Antibody design against a SnoaL-like protein

Target, a SnoaL-like domain-containing protein from an unclassified Phenylobacterium: MSTATLQVPSAQAAMKAAFDRYHVGWETRDAARIASLHSIDSVFLLHDGSPAVVGRENIRRHVEGLFETYPGLAFEPAHRTLFGDGRWVFDYTMVLGSADKKARVKMVDVVDVNAAGEVTRKEVFLDPAEAQAALAGAGLA

Starting antibody Fv: VH: QVQLQQSGAELARPGASVKLSCKASGYTSSFDSVQWLKQRPGQGLEWIGAIYSFFGTTKFTQKFKDKATLTADKSSTTAYMQLSSLASEDSAVYYCARYDGGLSSIAYWGQGTTLTVSS VL: QAVVTQESALTTSPGETVTLTCRSSTGAVTDDHRANWVQEKPDHLFTGLIGGTSNRTPGVPARFSGSLIGDKAALIITGAQTEDEAIYFCALRYNLIWVFGGGTKLTVL

Predicted starting complex, target first:
């Protein structure tokens, strides 16, 4: 008698699916969608000396502010991303500004994800001096 | 809930510099920049510039880009504006305000700092 | 350089609805201009009332609302009260630069 084996995605495959689902909101600039994929008490922290943003609603408002501040915010297609068990690491370049004057900011996100596929903690690492210089060169500083 | 306390009145000579401060208390999670504004007696408001908490960037109206320098000390939640090469037209009340990106609003204002430039 | 234009003065009475307008020299005001309304009361007391065209700051009375009307941003005070006598500034954002109007002095008699 053949028992049906439930096919469980690998932790890596499940994490890639969560990553892809999460980044639709960033690609479409949909702060409400992004926030809906954070847990209720999720933490968002930019490592430039900024205070942490705690809670889904506060994250929504923070992301709205980010899109408002940087209307040309986008990501370069090339990235290095590691998919683990309950965590992804996203090594990428964020692009700000217009086609004629772009700031390119190198970033690494370390993101914790719960069993329901929600982001519980997102830490964004960058070199603040390099980011400031890039923004100044693009007329955004 | 968010309150901004600005430094006290300043008296300066032409050609000098002054550094004004703006300290936040009652911090909320929904702000992304500190705005600075100028109001001369009987005049409207002029936006000088902003310093952004995300990347520490600054942005100025062209008129003020060589007059004002904006900095911040995140450990003390204090923003600063330095005004250089002071002249009589720099006599004004200067305000700091916090932009709330979630509301798209310059929502919370300090009490103002009066600067008098006289010989 | 963009210019933001407001009525210099308006008079209303308690209980009346009054509309303040905000025009851009560059064309129609849109949501991208993030229209802001700021109230100045005596002794330099500034309060942000409305941002992003229509978003009321927490604690601002519900009688204050904001919208786009035709090519302009509008602040609507429904049922004006005597304490609403103040100067009201409009601000519009152009490529991360804010431009303030000259302010509207509202008298409530």
């Amino acid at each position: 008698m053949s028992t049906a084996t439930l096919q469980v995605p690998s932790a890596q495959a499940a994490m890639k699916a969560a990553f892809d689902r999460y980044h639709v909101g960033w690609e479409t600039r949909d702060a409400a969608r992004i926030a809906s994929l954070h847990s209720i008490d999720s933490v968002f922290l930019l490592h430039d000396g900024s205070p942490a943003v705690v809670g889904r609603e506060n994250i929504r408002r923070h992301v709205e502010g980010l899109f408002e501040t940087y209307p040309g915010l986008a990501f370069e297609p090339a990235h290095r991303t590691l998919f683990g068990d309950g965590r992804w690491v996203f090594d990428y370049t964020m692009v700000l500004g217009s086609a004629d004057k772009k700031a390119r900011v190198k970033m690494v996100d370390v993101v914790d994800v719960n069993a329901a596929g929600e982001v519980t903690r997102k830490e964004v690492f960058l070199d603040p001096a390099e980011a400031q210089a890039a923004l100044a060169g693009a007329g955004l500083a | 809930q968010v309150q901004l306390q600005q430094s006290g009145a300043e008296l300066a000579r032409p050609g000098a510099s002054v550094k004004l401060s703006c300290k936040a208390s009652g911090y909320t999670s929904s702000f992304d920049s500190v705005q600075w504004l100028k109001q001369r007696p009987g005049q409207g408001l002029e936006w000088i510039g902003a310093i952004y908490s995300f990347f520490g960037t600054t942005k100025f109206t062209q008129k003020f880009k060589d007059k004002a320098t904006l900095t911040a000390d995140k450990s003390s939640t204090t923003a600063y504006m330095q005004l250089s090469s002071l002249a009589s037209e720099d006599s004004a009340v200067y305000y700091c305000a916090r932009y709330d990106g979630g509301l798209s609003s310059i929502a919370y204002w300090g009490q103002g700092t009066t600067l008098t430039v006289s010989s | 350089q963009a210019v933001v234009t407001q009525e210099s003065a308006l008079t209303t009475s308690p209980g009346e609805t009054v509309t303040l307008t905000c025009r851009s020299s560059t064309g129609a005001v849109t949501d991208d201009h993030r229209a802001n309304w700021v109230q100045e009361k005596p002794d330099h007391l500034f309060t942000g009332l409305i941002g992003g065209t229509s978003n009321r700051t927490p604690g601002v009375p519900a009688r204050f609302s904001g919208s786009l009307i035709g090519d302009k941003a509008a602040l609507i005070i429904t049922g004006a009260q005597t304490e609403d006598e103040a100067i009201y500034f409009c601000a519009l954002r152009y490529n991360l630069i804010w431009v303030f109007g000259g302010g509207t002095k509202l008298t409530v008699l």

Antibody residues are marked heavy or light and numbered sequentially along each chain; unmarked residues belong to the target. The site includes a helical stretch carrying Leu66, Glu68 and Thr69, nearby Tyr70, a loop around Asp48, and hydrophobic residues such as Leu46, Met107 and Leu135. Every structure and binding outcome here comes from computation rather than experiment.

1. Problem: What does heavy Y99F do in CDR-H3? Solution: It is predicted to strengthen binding and becomes the working design. Removing the hydroxyl costs a hydrogen bond to Glu68, and heavy Phe99 makes no steady contact. Elsewhere, heavy Asp100 gains a salt bridge to Arg61 while several other contacts lapse. Glu68 has other polar partners, which may make the hydroxyl dispensable.

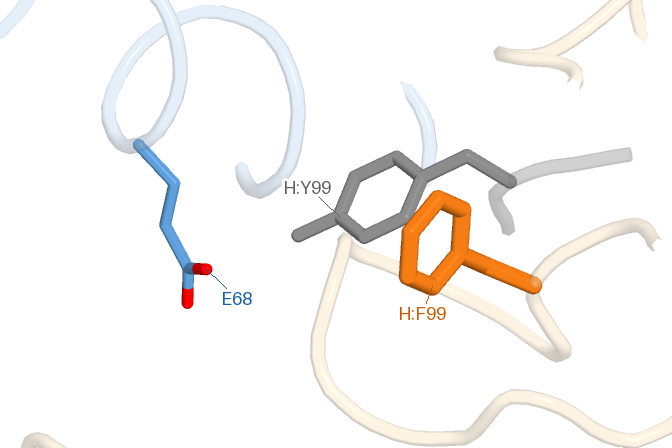
Heavy Y99F beside Glu68, with the old side chain gray, the new one orange and target residues blue. Only one of the repeated predictions is pictured each time, with dashes for its possible hydrogen bonds; the discussion ignores those that don't recur across predictions.

2. Problem: How does the same exchange fare in CDR-H2, as heavy Y52F? Solution: Computed binding goes down, so heavy Tyr52 stays. Either ring rests against Thr69, while heavy Phe55 trades Tyr70 for Leu126 and Ala131. These contacts do not explain the value of the hydroxyl.

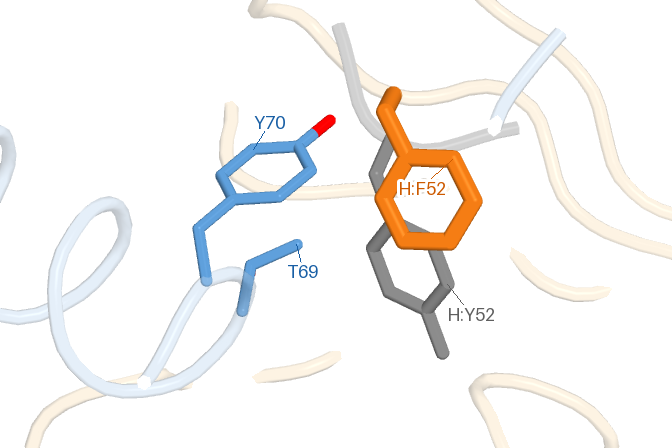
Heavy Y52F with Thr69 and Tyr70.

3. Problem: What follows from heavy F54R in CDR-H2? Solution: It is expected to hurt greatly and is dropped. Heavy Phe54 nestles against His62, Gly65, Leu66 and Tyr70, whereas the arginine variant cannot be placed reliably. A charged group probably suits this largely nonpolar surface poorly.

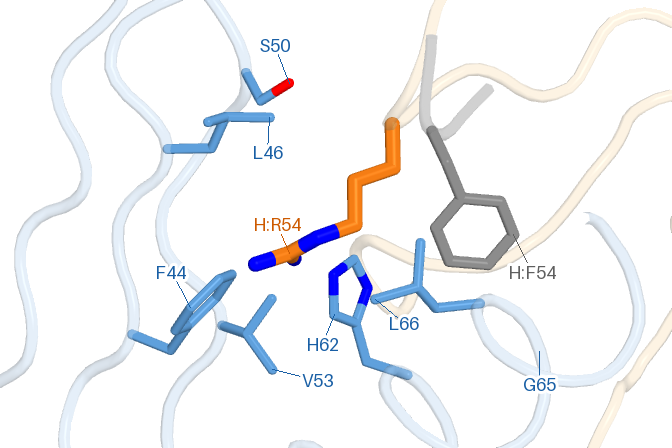
Heavy F54R laid onto the earlier pose, near Leu46, His62, Gly65 and Leu66.

4. Problem: What is the effect of heavy D32N + F55I + G56S? Solution: Computed binding goes up, and all three enter the working design. Heavy Phe55 lay against Tyr70, Met94, Leu96, Met107 and Leu135; the smaller isoleucine keeps Leu135 and forms a backbone hydrogen bond to Asp48. Heavy Phe54 now reaches Met94, suggesting that the loop settles differently. Heavy Asn32 and heavy Ser56 have no steady contacts, but no mutation can be credited alone.

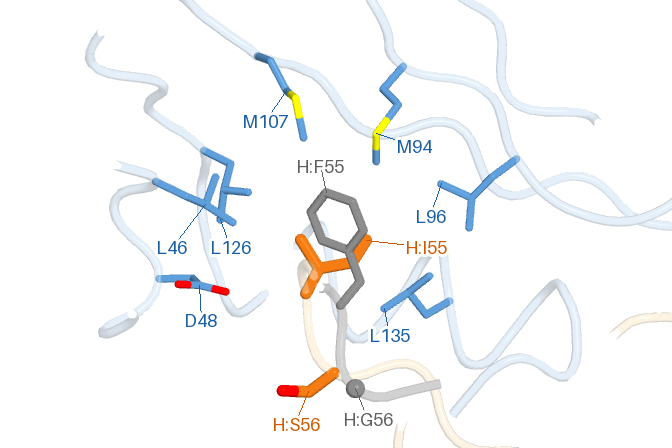
Heavy F55I + G56S among Leu46, Asp48, Met94, Met107 and Leu135.

5. Problem: How does heavy I55F + D100E with light R34K compare? Solution: The set is predicted to weaken binding sharply and is discarded. Heavy Phe55 covers more hydrophobic surface but lacks the backbone bond to Asp48, and heavy Glu100 pairs with Arg61. In CDR-L1, light Lys34 only grazes Glu68, where arginine made a salt bridge. The lost polar links may outweigh the additions.

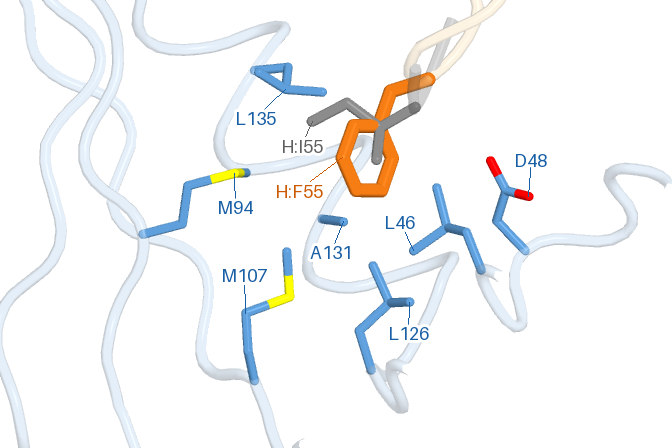
Heavy I55F with Asp48, Met94, Met107, Leu126 and Leu135.

6. Problem: What happens with light R93K in CDR-L3? Solution: It is expected to hurt, and the arginine is retained. Lysine keeps the hydrogen bond to the Glu68 backbone and adds a salt bridge to that residue, while heavy Asp100 pairs with Arg61. The contacts leave this result unexplained, a reminder that extra salt bridges need not improve a design.

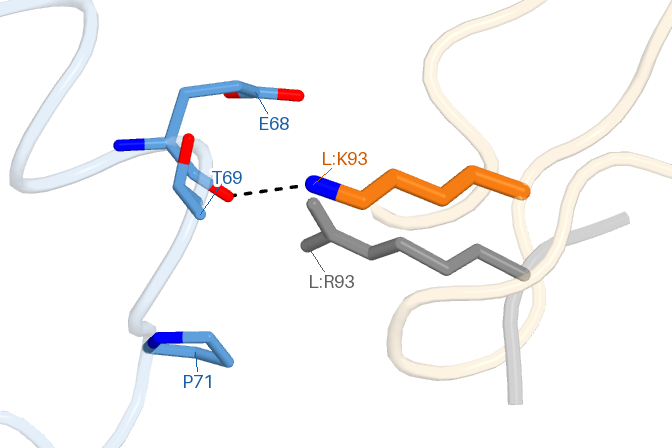
Light R93K with Glu68, Thr69 and Pro71.

7. Problem: What about heavy S53L + L103S with light R93K? Solution: Computed binding goes down, leaving the working design unchanged. Heavy position 53 loses its backbone hydrogen bond to Tyr70, heavy position 103 loses a faint touch on Glu64, and heavy Phe31 leaves Thr69. Light Lys93 still bonds to the Glu68 backbone. Since that mutation is unfavorable alone, the other two cannot be judged.

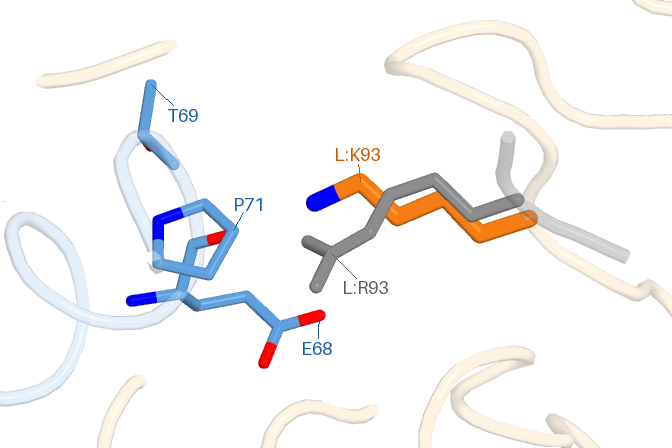
Light R93K beside Glu68, Thr69 and Pro71.

8. Problem: What comes of heavy S30R with light N95Y + L96I? Solution: Computed binding goes down steeply, and none is kept. In CDR-H1, heavy Arg30 loses the serine's hydrogen bond to His62. Light Tyr95 gains contacts with Pro71 and Gly97, but light Ile96 lacks the leucine's packing against Thr69 and Tyr70. The salt bridge from heavy Lys74 to Asp48 also disappears, so the cost may be spread across the site.

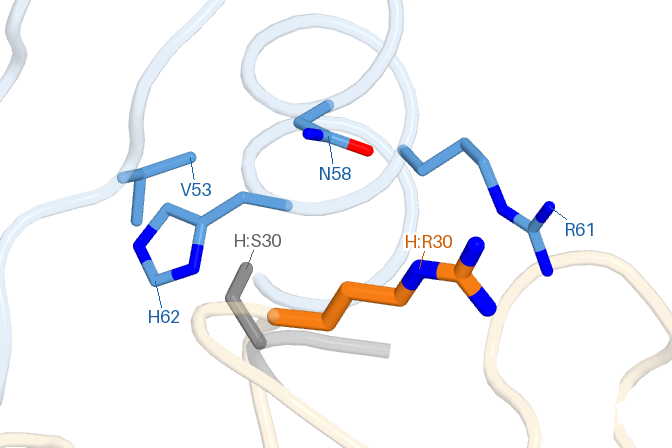
Heavy S30R with Val53, Asn58, Arg61 and His62.

9. Problem: How does heavy T58I + G101P with light L96M fare? Solution: The combination is expected to help and becomes the working design. Heavy Ile58 extends backbone hydrogen bonding from Leu140 to Ala141 and also packs against Ala141. Heavy Pro101 rests on Gly65 and Glu68, where glycine merely brushed Arg61. Light Met96 keeps Tyr70 and exchanges Thr69 for Leu140. Closer nonpolar fit at both the helix and the target's C-terminal end plausibly contributes.

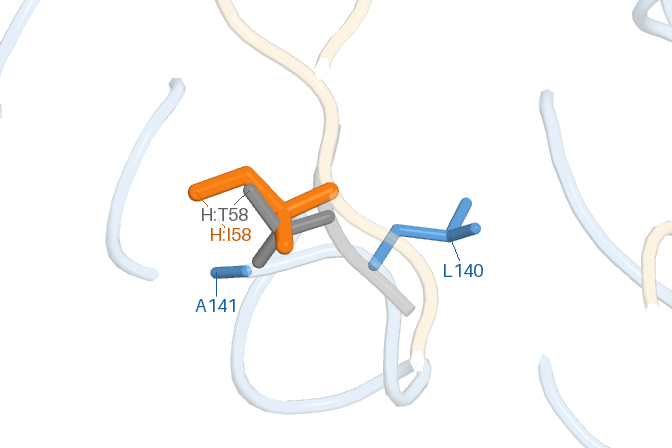
Heavy T58I with Leu140 and Ala141.

10. Problem: What results from heavy Y52D + S104T with light R34K? Solution: These are predicted to weaken binding greatly and are set aside. The antibody adopts a different pose. Heavy Asp52 bonds to Gln132 instead of packing on Thr69, while heavy Thr104 and light Lys34 leave Glu68 for the region around Gly139. Changing several helix contacts at once may remove what holds the antibody in position.

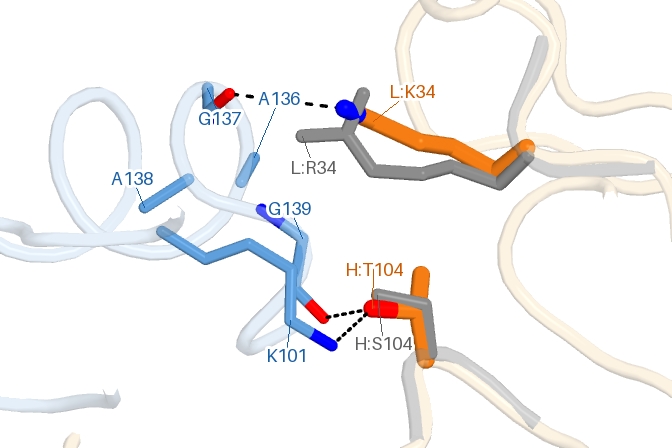
Light R34K and heavy S104T near Gly137 and Gly139, with the old binder laid onto the new pose.

11. Problem: What does heavy S53G + P101D with light R93W do? Solution: It is expected to hurt and is not carried forward. The pose again changes. Heavy position 53 remains marginal, heavy Asp101 loses the proline's packing, and light Trp93 lies against Pro51 instead of bonding to Glu68. Removing a positive charge and adding a negative one near that glutamate probably disfavors the earlier arrangement.

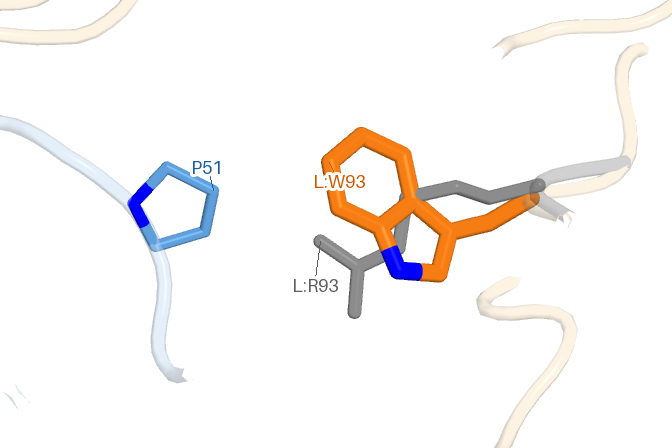
Light R93W with Pro51, the old binder laid onto the new pose.

12. Problem: Where does heavy I55D + I58L + D100N lead? Solution: Computed binding goes down sharply, so the working design stands. No reliable pose emerges. Heavy Ile55 had packed against Leu46, Leu126 and Leu135, heavy Ile58 had held the target's end, and heavy Asp100 had hardly met Arg61. A carboxylate among leucines and near Asp48 is the likeliest problem, though it is not tested alone.

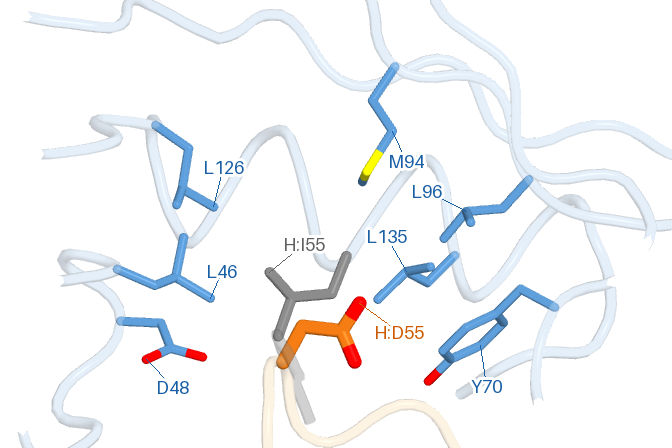
Heavy I55D laid onto the earlier pose, with Leu46, Asp48, Leu126 and Leu135.

13. Problem: How does heavy Y52S + T57L with light N95L perform? Solution: It is expected to hurt badly and is dropped. The complex cannot be modelled with confidence. Serine lacks the ring that met Thr69, and leucine lacks the hydroxyl with which heavy Thr57 could bond to Tyr70. Light Asn95 had only skimmed Ser98, so the heavy mutations seem the likelier causes.

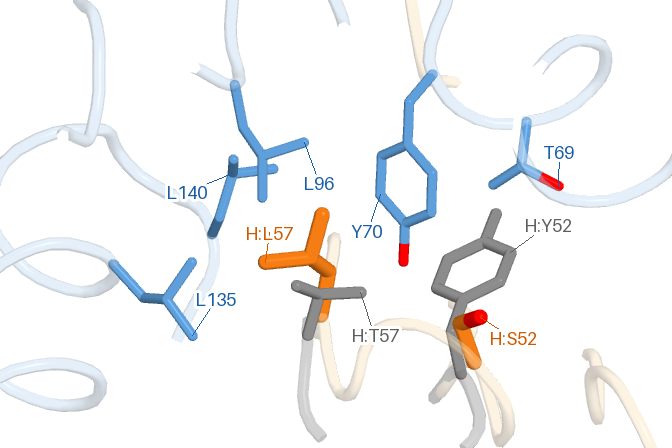
Heavy T57L + Y52S laid onto the earlier pose, with Thr69, Tyr70 and Leu135.

14. Problem: What is the effect of heavy F31Y + T57S + S104K? Solution: Computed binding is about level, and the working design stays. Heavy Tyr31 loses the phenylalanine's broad contact from His62 to Tyr70. Heavy Ser57 preserves the Tyr70 hydrogen bond and Leu135 contact, while heavy Lys104 packs against Glu68 instead of hydrogen bonding. The contacts do not show why losing so much packing costs so little.

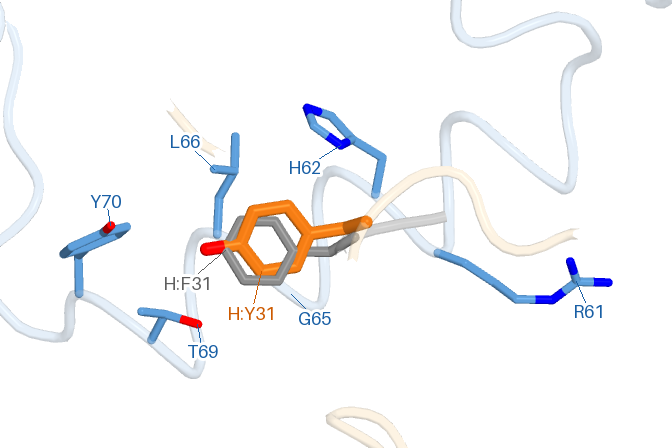
Heavy F31Y with His62, Gly65, Leu66, Thr69 and Tyr70.

15. Problem: What follows from heavy S29T + S30G + F99I? Solution: The set is predicted to strengthen binding and is carried forward. Heavy Thr29 lightly touches Ala52, Val53 and Asn58. Heavy Gly30 gives up packing on Arg61, and heavy Ile99 loses the Glu68 contact that phenylalanine had by now acquired. Heavy Phe31, however, gains a backbone hydrogen bond to His62. Glycine may let CDR-H1 sit better against the helix.

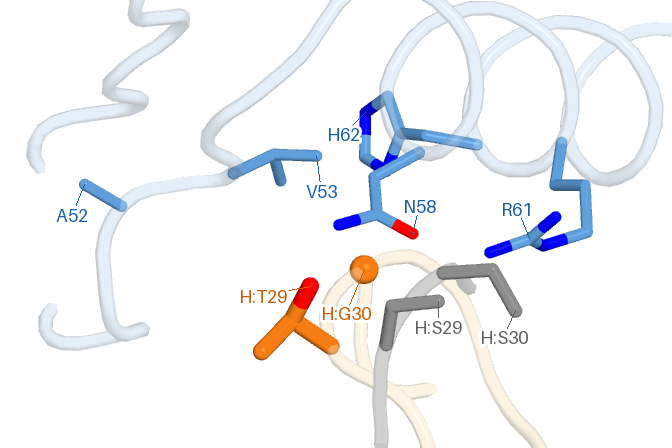
Heavy S30G + S29T with Ala52, Val53, Asn58, Arg61 and His62.

16. Problem: How does heavy G30T + I55F + I58T compare? Solution: Computed binding goes down by a wide margin, and the set is discarded. Heavy Thr30 has no steady contact, and heavy Phe31 loses His62 and Gly65. Heavy Thr58 loses the backbone bonds to Leu140 and Ala141. Heavy Phe55 keeps its Asp48 bond and adds packing, which apparently cannot offset the losses on either side.

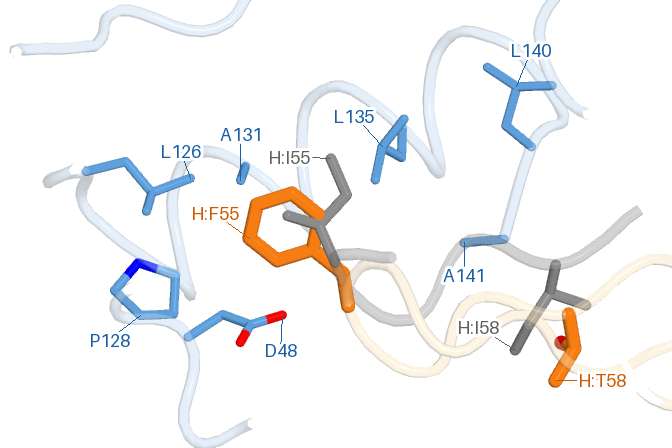
Heavy I55F + I58T with Asp48, Leu126, Leu135, Leu140 and Ala141.

The best design comes from trial 15. It carries heavy S29T + S30G + D32N + F55I + G56S + T58I + Y99I + G101P and light L96M, with a confidently modelled interface and far better predicted binding than the start.

Final design: VH: QVQLQQSGAELARPGASVKLSCKASGYTTGFNSVQWLKQRPGQGLEWIGAIYSFISTIKFTQKFKDKATLTADKSSTTAYMQLSSLASEDSAVYYCARIDPGLSSIAYWGQGTTLTVSS VL: QAVVTQESALTTSPGETVTLTCRSSTGAVTDDHRANWVQEKPDHLFTGLIGGTSNRTPGVPARFSGSLIGDKAALIITGAQTEDEAIYFCALRYNMIWVFGGGTKLTVL

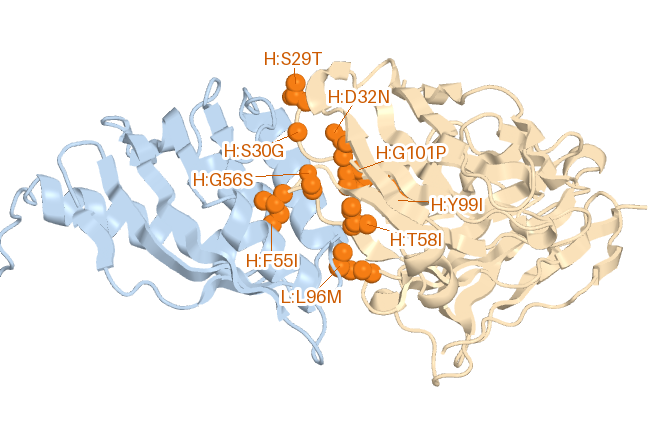
The final complex, with the target pale blue, the binder pale orange and side chains that differ from the start as orange spheres.

The predictions favor a hydrophobic center: heavy Phe54 against Leu46, Leu66, Tyr70 and Met94, with heavy Ile55 on Leu135. Heavy Tyr52 covers Thr69, and a small hydroxyl side chain at heavy 57 bonds to Tyr70. Heavy Ile58 and light Met96 hold the target's C-terminal end. Heavy Pro101 and heavy Phe31, next to heavy Gly30, line the helix, although that phenylalanine may be replaceable.

Around this center, the predictions favor positive partners for the target's acids: light Arg34 and light Arg93 for Glu68, supported by heavy Ser104, and the framework residue heavy Lys74 for Asp48.

Single mutations argue against arginine at heavy 54, phenylalanine at heavy 52 and lysine at light 93. Evidence from combined mutations is less certain, but disfavors aspartate or a return to phenylalanine at heavy 55, and lysine at light 34. Added contacts alone are a poor guide to predicted binding, especially when they come at the expense of backbone hydrogen bonds or the links to Glu68.